# Shaping a nanobody against YaaA

The target is the S4 domain-containing protein YaaA. Its site combines the N-terminal segment, a helix end with its following loop, and a turn and strand near the C-terminus.

Target sequence: MVQKIKIDTEYITLGQFLKLAELIDSGGMAKWFLSEYEIKVNGQQDQRRGRKLRAGDKISIQNAGSFEIV

Starting nanobody: EVQVVESGGGLVQPGGSLRLSCAASGFSSSFEILRIGWYRQAPGNQHERVAIIFNDLPLIYPDSVKGRFTISRDNAKNTGYLQMNSLKSEDTAVYYCATRLLSRSGERYDYWGQGTQVTVSS

Predicted complex (target, then binder):
Amino acid sequence: MVQKIKIDTEYITLGQFLKLAELIDSGGMAKWFLSEYEIKVNGQQDQRRGRKLRAGDKISIQNAGSFEIV
Amino acid sequence: EVQVVESGGGLVQPGGSLRLSCAASGFSSSFEILRIGWYRQAPGNQHERVAIIFNDLPLIYPDSVKGRFTISRDNAKNTGYLQMNSLKSEDTAVYYCATRLLSRSGERYDYWGQGTQVTVSS
Repeated sequence: MVQKIKIDTEYITLGQFLKLAELIDSGGMAKWFLSEYEIKVNGQQDQRRGRKLRAGDKISIQNAGSFEIV
Repeated sequence: EVQVVESGGGLVQPGGSLRLSCAASGFSSSFEILRIGWYRQAPGNQHERVAIIFNDLPLIYPDSVKGRFTISRDNAKNTGYLQMNSLKSEDTAVYYCATRLLSRSGERYDYWGQGTQVTVSS
């Protein structure tokens, strides 16, 4: 299962992605989520709230599935 | 036609437990349930998000229910569950289930149930 996340900017941060994907309901939850759940960006683990994500980037989150920035 | 039906509500004394079920049906096998969510509304209040299970990842939102409520799903039955333990009077509300379906083409569709009443009273 791959959910496509559309952006209208050059990039969004990993923290912004979590809210846009509705995994958190406020930006303040991003730090907590990133401390609790393993995230891979393009196959590499990345837990940085400020990681920039651009169209074509693929995100996987344990038990939540896969996402693609479009 | 897609249907979402809640069950398991009722009257329980403080400290008691209830298990709510959310059964989704009426969609073809080309759809998957992306997430199942539980929301509640007490009279005079707005809807409060209680919990979702996103794919297989459970998330509990209000601090007041953490440690007391858990969410799960059974994919073979297209059914989600909210286990509510150590119930308090402030948990009294109508509980609504919402499901999000994902099509093969990536389209998302949200469906809501009619609600099930939970009353915690001595």

All structures and outcomes here come from computation, so no verdict reflects a measured affinity. Numbering is sequential along each chain and follows no antibody scheme.

At the start, the binder's CDR2 loop lies against target Leu23, Phe33, Tyr37, Asn63, Ala64 and Phe67. CDR1 and CDR3 touch the target's N-terminus, and each sends an arginine to target Glu22. Every round changes the template, meaning the best binder so far.

## Round 1: phenylalanine 54 to tyrosine

What does adding a hydroxyl to this CDR2 ring do?

Result: Predicted affinity increases greatly, and this becomes the template. The ring still rests on target Leu23, Ala64 and Phe67, and now hydrogen bonds to target Gln3 and the Ala21 backbone. Tyrosine appears to suit a greasy pocket with a polar rim.

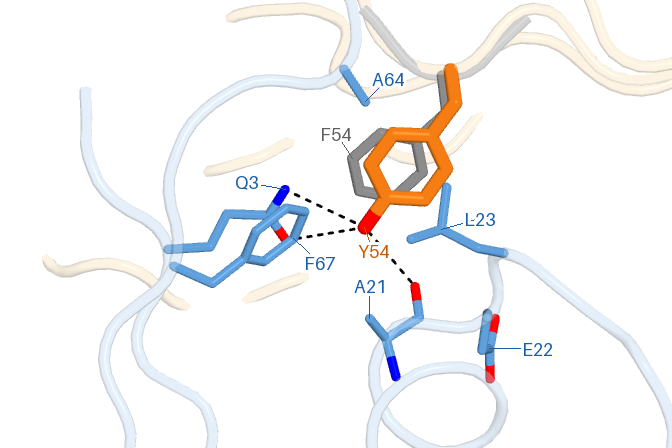
Phenylalanine 54 (gray) to tyrosine (orange), with target residues including Gln3, Ala21 and Phe67 in blue. In every panel, a dashed line is a polar contact in that particular model; some don't hold up in repeat predictions, and the text doesn't count them.

## Round 2: isoleucine 52 to leucine, leucines 57 and 59 to phenylalanine, leucine 102 to glutamine

How does the binder take new side chains across CDR2 and CDR3?

Result: Predicted affinity is far lower, with no reliable pose. Binder Leu57 and Leu59 had packed around target Tyr37, and binder Leu102 against target Met1. The rings may crowd that surface, but no single change can be blamed.

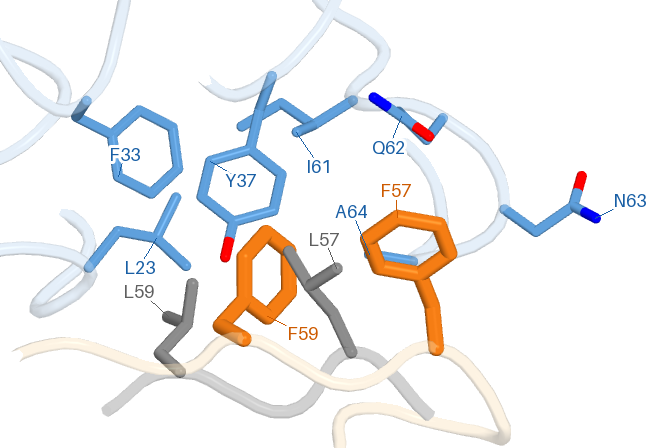
Leucines 57 and 59 to phenylalanine, near target Leu23, Phe33 and Tyr37.

## Round 3: leucine 57 to lysine, tyrosine 61 to glutamine

What if CDR2 becomes more polar?

Result: The pair is computed to be very unfavorable, and placement becomes uncertain. Lysine brings charge where leucine covered target Tyr37 and Ala64, while glutamine removes a ring that lay on target Met29. Either could matter.

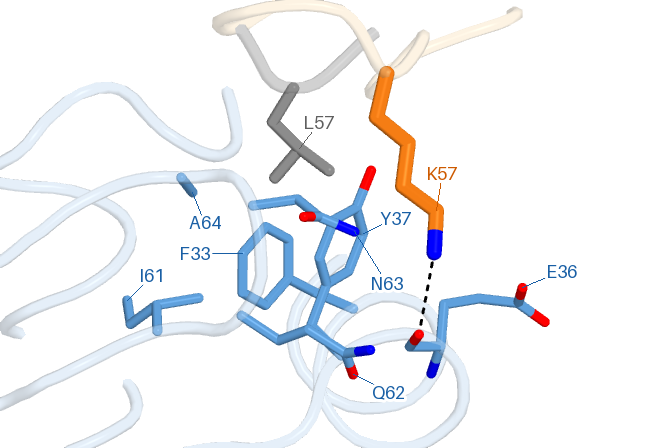
Leucine 57 to lysine, near target Tyr37, Asn63 and Ala64.

## Round 4: leucine 34 to aspartate, tyrosine 54 to phenylalanine, aspartate 56 to glutamate, glutamate 107 to aspartate

What follows from changing all three loops?

Result: Predicted affinity decreases sharply, leaving no dependable pose. The hydroxyl from round 1 is gone, and a charge replaces a leucine that leaned on target Gln3. Both are plausible causes.

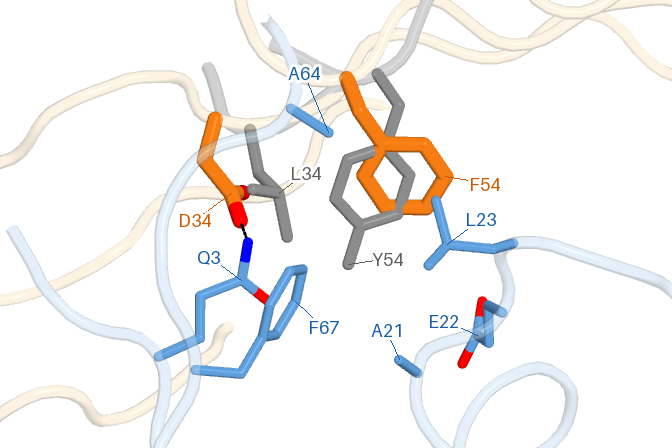
Tyrosine 54 to phenylalanine and leucine 34 to aspartate, near target Gln3 and Ala21.

## Round 5: aspartate 56 to glutamate, serines 103 and 105 to aspartate, glutamate 107 to tryptophan

How do rearranged acids and a large CDR3 ring fare?

Result: Predicted affinity is higher, and all four changes enter the template. Binder Trp107 lies on target Lys4 and Val70, where glutamate had no lasting contact. Binder Asp105 and Gly106 gain backbone hydrogen bonds with that lysine, while binder Glu56 keeps the backbone bond to target Asn63. CDR3 seems to settle along the target's strand, though the credit belongs to the group.

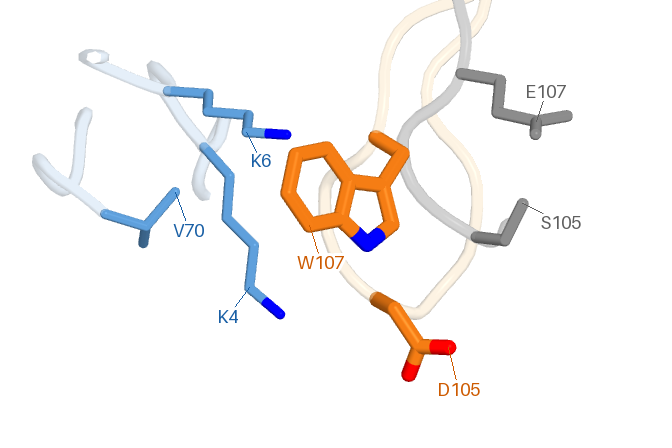
Glutamate 107 to tryptophan and serine 105 to aspartate, near target Lys4, Lys6 and Val70.

## Round 6: glycine 106 to leucine

What happens when this CDR3 position gains a side chain?

Result: Predicted affinity decreases steeply. The backbone bond to target Lys4 disappears, and leucine only grazes target Val2. Binder Arg49, Arg100 and Leu102 also lose contacts, suggesting that glycine lets the loop seat closely.

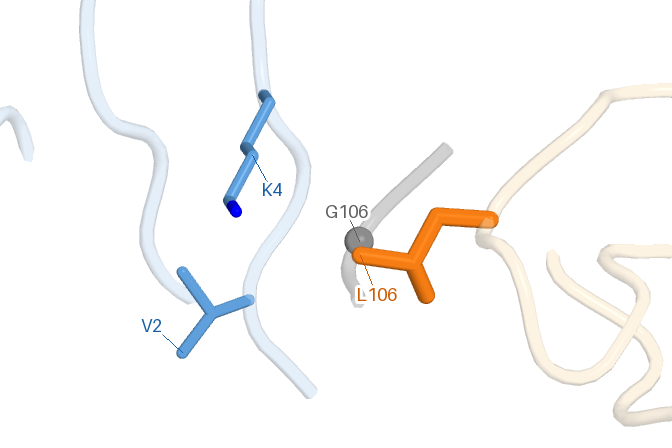
Glycine 106 to leucine, near target Val2 and Lys4.

## Round 7: tyrosine 54 to phenylalanine

With CDR3 remodelled, does the CDR2 hydroxyl still matter?

Result: Predicted affinity is much lower without it. Phenylalanine still covers target Leu23 and Phe67 but cannot hydrogen bond to target Gln3 or Ala21. This single change supports the reading of round 1.

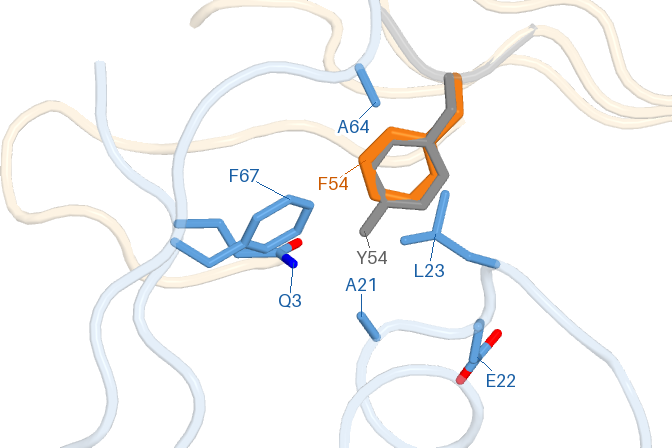
Tyrosine 54 to phenylalanine, near target Gln3, Ala21 and Leu23.

## Round 8: tyrosine 54 to methionine

How does a flexible side chain compare here?

Result: Methionine is computed to be strongly unfavorable. It reaches the same hydrophobic patch but makes neither hydrogen bond, and binder Arg100 loses its bond to target Ala21. Packing alone appears insufficient.

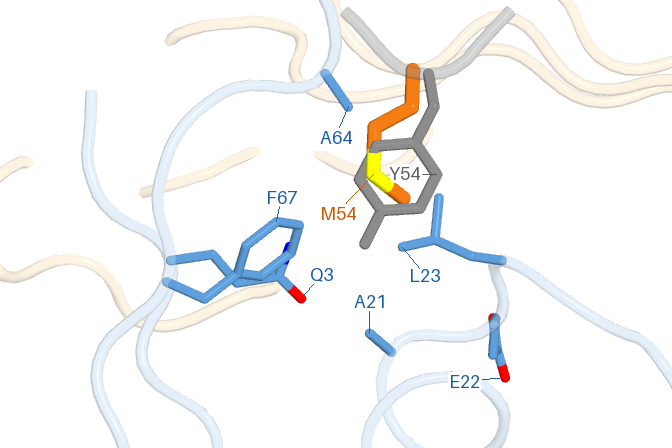
Tyrosine 54 to methionine, near target Ala21, Leu23 and Phe67.

## Round 9: glutamate 32 to lysine, leucine 34 to serine

What do a reversed charge and a smaller residue do in CDR1?

Result: Predicted affinity is about the same, so the template stays. Lysine rests on target Met1 as glutamate did. Serine gives up most of leucine's contact with target Met1 and Gln3, which seems dispensable in this pairing.

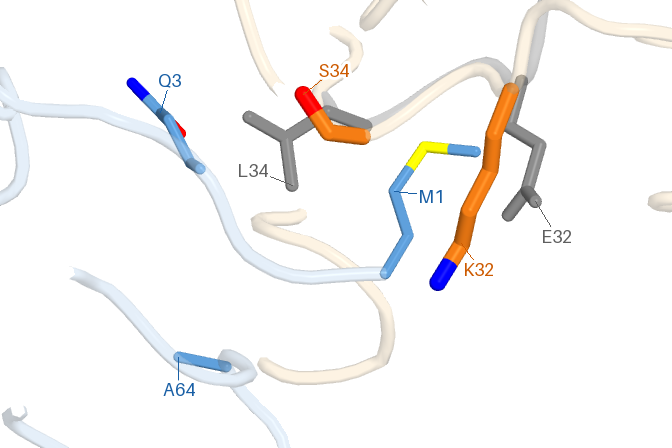
Leucine 34 to serine and glutamate 32 to lysine, near target Met1 and Gln3.

## Round 10: glutamate 32 to tyrosine

And an aromatic ring at this CDR1 position?

Result: Predicted affinity decreases. Tyrosine keeps the contact with target Met1, and binder Arg100 gains a hydrogen bond to target Gln3, so the contacts do not explain the decline.

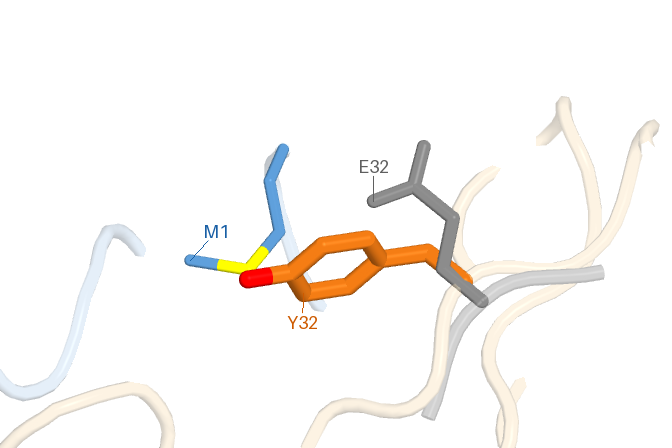
Glutamate 32 to tyrosine, near target Met1.

## Round 11: isoleucine 33 to valine, leucine 57 to asparagine, arginine 100 to lysine, leucine 102 to isoleucine

How do three conservative changes combine with an amide in CDR2?

Result: The set is computed to be highly unfavorable, with no trustworthy pose. Asparagine may suit target Tyr37 poorly, and lysine may not reproduce arginine's hold on both target Ala21 and Glu22. The effects cannot be separated.

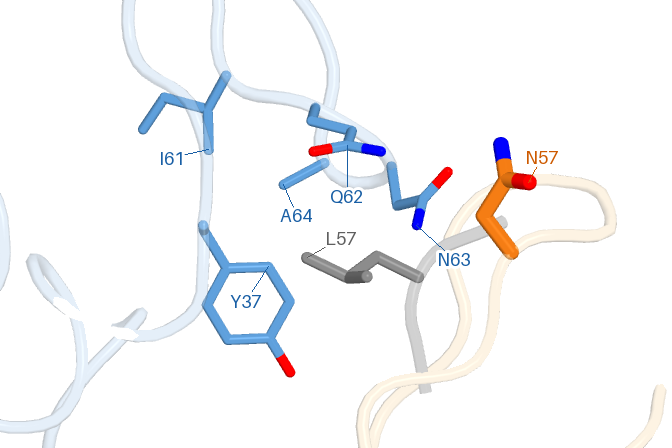
Leucine 57 to asparagine, near target Tyr37, Asn63 and Ala64.

## Round 12: leucine 34 to valine, leucine 102 to phenylalanine

What if a CDR1 side chain shrinks while one in CDR3 grows?

Result: Predicted affinity is far lower. Valine keeps target Gln3 but loses Met1, while phenylalanine touches both. Binder Asn55 shifts its hydrogen bond from target Asn63 to Ala64, so the new shapes may nudge the whole binder.

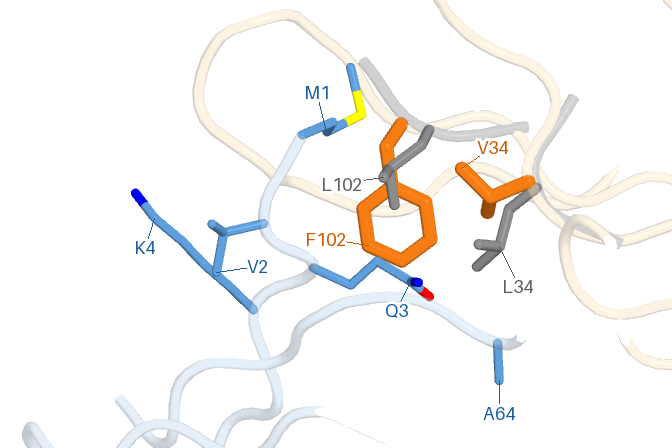
Leucine 102 to phenylalanine and leucine 34 to valine, near target Met1 and Gln3.

## Round 13: tryptophan 107 to tyrosine

How does a smaller aromatic serve in CDR3?

Result: Predicted affinity decreases greatly. Tyrosine still meets target Lys4 but no longer Val70. Tryptophan's double ring probably helps by spanning both.

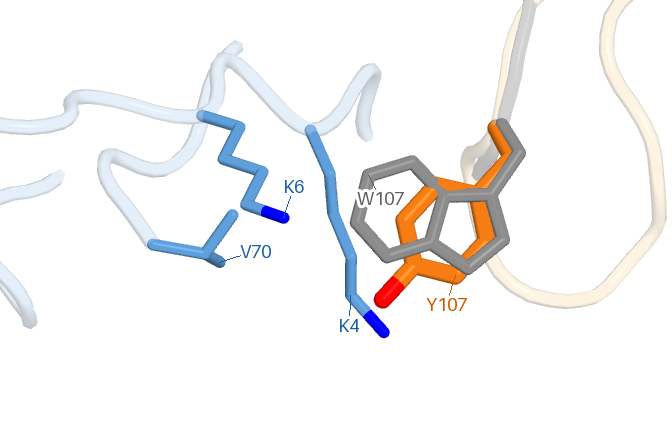
Tryptophan 107 to tyrosine, near target Lys4 and Val70.

## Round 14: leucine 57 to histidine

What does a polar ring do at this CDR2 position?

Result: This change alone makes predicted affinity much lower and the pose uncertain. Leucine had nestled against target Tyr37, Asn63 and Ala64. A preference for a compact aliphatic side chain would also fit rounds 2, 3 and 11.

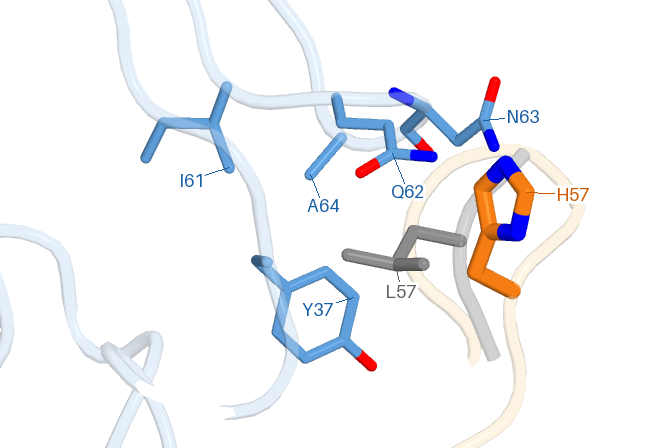
Leucine 57 to histidine, near target Tyr37, Asn63 and Ala64.

## Round 15: isoleucine 33 to proline, tyrosine 54 to valine, asparagine 55 to glycine, tryptophan 107 to isoleucine

What comes of smaller side chains in every loop?

Result: Together they are computed to be very unfavorable, and the binder cannot be placed reliably. Two rings already seen to matter are removed, along with an asparagine that bonded to the backbone of target Asn63. Several losses probably add up.

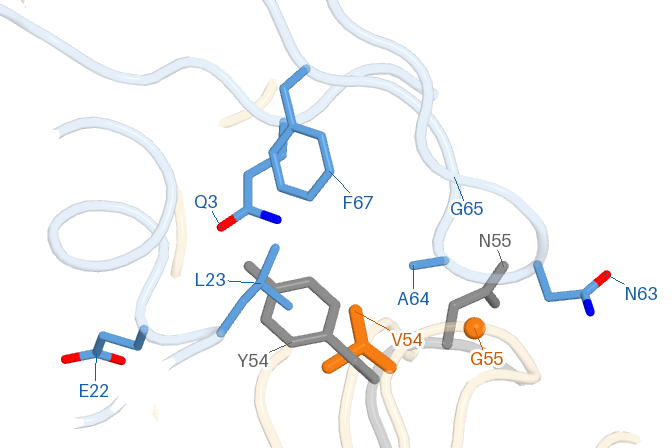
Tyrosine 54 to valine and asparagine 55 to glycine, near target Gln3, Asn63 and Phe67.

## Round 16: glutamate 56 to threonine

Does the charge at this CDR2 position matter?

Result: Predicted affinity is essentially unchanged, and the template keeps glutamate. Threonine retains the backbone pairing with target Asn63 and adds another hydrogen bond there. Aspartate paired the same way, so this position seems to work through its main chain.

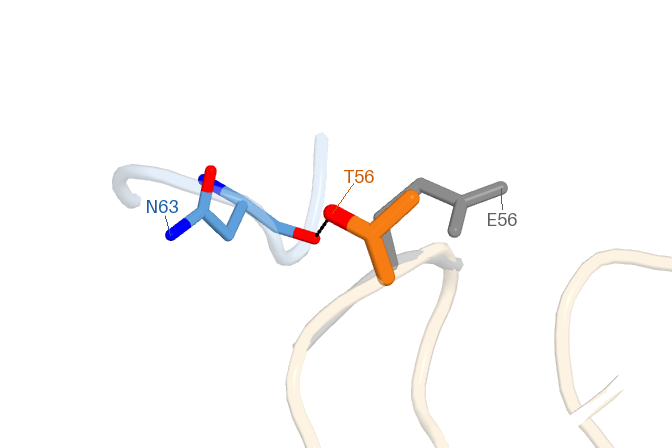
Glutamate 56 to threonine, near target Asn63.

## Round 17: leucine 34 to serine, isoleucine 60 to proline

How does the CDR1 serine fare alongside a CDR2 proline?

Result: Predicted affinity increases, and both changes join the template. Proline packs against target Trp32, where isoleucine had no stable contact, while serine only brushes target Gln3. Binder Arg49 gains a salt bridge to target Asp25, although binder Leu59 leaves target Phe33 and Tyr37. Round 9 hints that proline contributes more, but it is not tested alone.

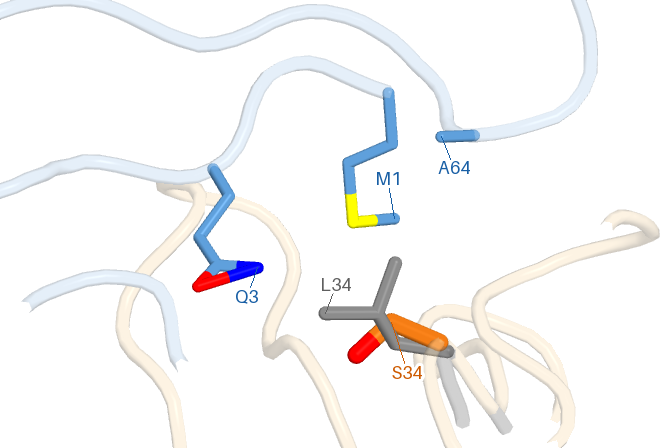
Leucine 34 to serine, near target Met1, Gln3 and Ala64.

## Round 18: serine 30 to isoleucine, glutamate 32 to alanine, serine 34 to arginine, arginine 100 to lysine

What about a more positive CDR1 with a lysine in CDR3?

Result: Predicted affinity is far lower, even though binder Arg34 adds hydrogen bonds to target Met1, Gln3 and Ser66. Lysine keeps the salt bridge to target Glu22 but loses the bond to the Ala21 backbone. That loss may contribute, and added contacts evidently guarantee nothing.

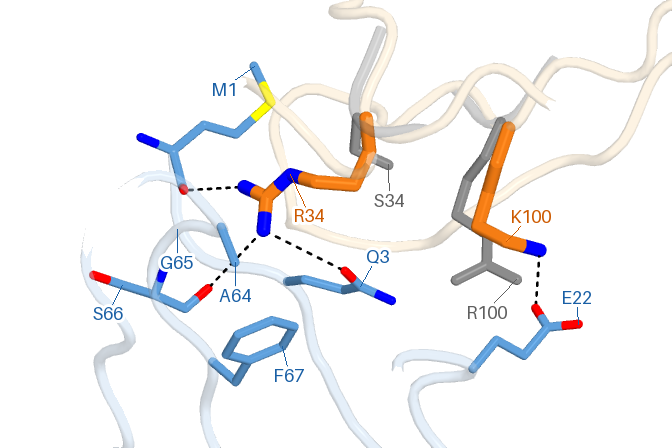
Serine 34 to arginine and arginine 100 to lysine, near target Met1, Gln3, Glu22 and Ser66.

## Round 19: arginine 35 to methionine

What if this long CDR1 side chain is neutral?

Result: The change is computed to be unfavorable. Methionine scarcely reaches target Glu22, where arginine made a salt bridge and a hydrogen bond to the backbone. Binder Arg108 forms its own bridge to that glutamate but releases target Leu20, apparently an incomplete substitute.

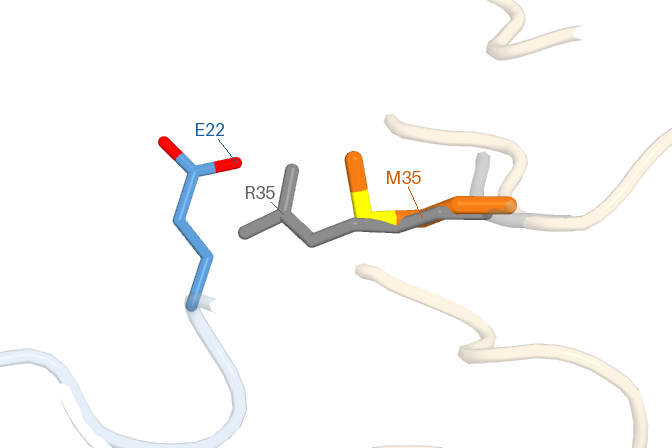
Arginine 35 to methionine, near target Glu22.

## The final design

The round 17 template is the best overall, with a confidently modelled interface and far higher predicted affinity than the start. Its new residues are Ser34, Tyr54, Glu56, Pro60, Asp103, Asp105 and Trp107.

Final sequence: EVQVVESGGGLVQPGGSLRLSCAASGFSSSFEISRIGWYRQAPGNQHERVAIIYNELPLPYPDSVKGRFTISRDNAKNTGYLQMNSLKSEDTAVYYCATRLLDRDGWRYDYWGQGTQVTVSS

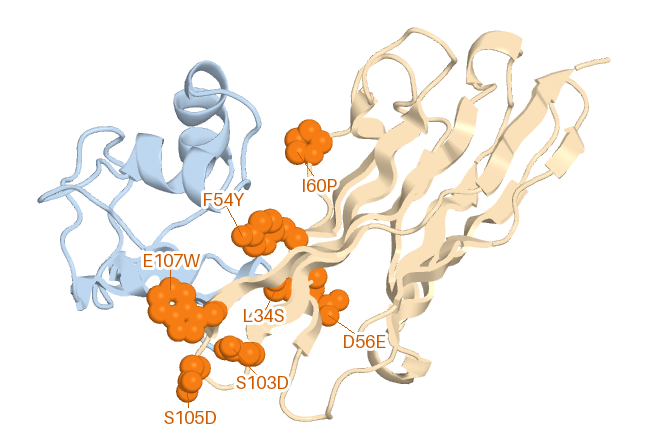
The final complex, with the target pale blue, the binder pale orange and side chains that differ from the start as orange spheres.

## What YaaA wants from a binder

In CDR2, the predictions favor tyrosine at 54, covering target Leu23 and Phe67 while hydrogen bonding to target Gln3 and Ala21, and leucine at 57 against target Tyr37. Proline at 60, beside target Trp32, is favored in combination with serine at 34.

In CDR3, they favor glycine at 106 for backbone pairing with target Lys4, and tryptophan at 107 to reach target Val70. Around target Glu22 they favor binder Arg35 and probably Arg100, though the latter is never changed alone.

Binder position 56 tolerates some variety. The predictions argue against removing the hydroxyl at 54, putting polar or aromatic residues at 57, adding bulk at 106, shrinking the ring at 107, neutralizing 35 or placing tyrosine at 32.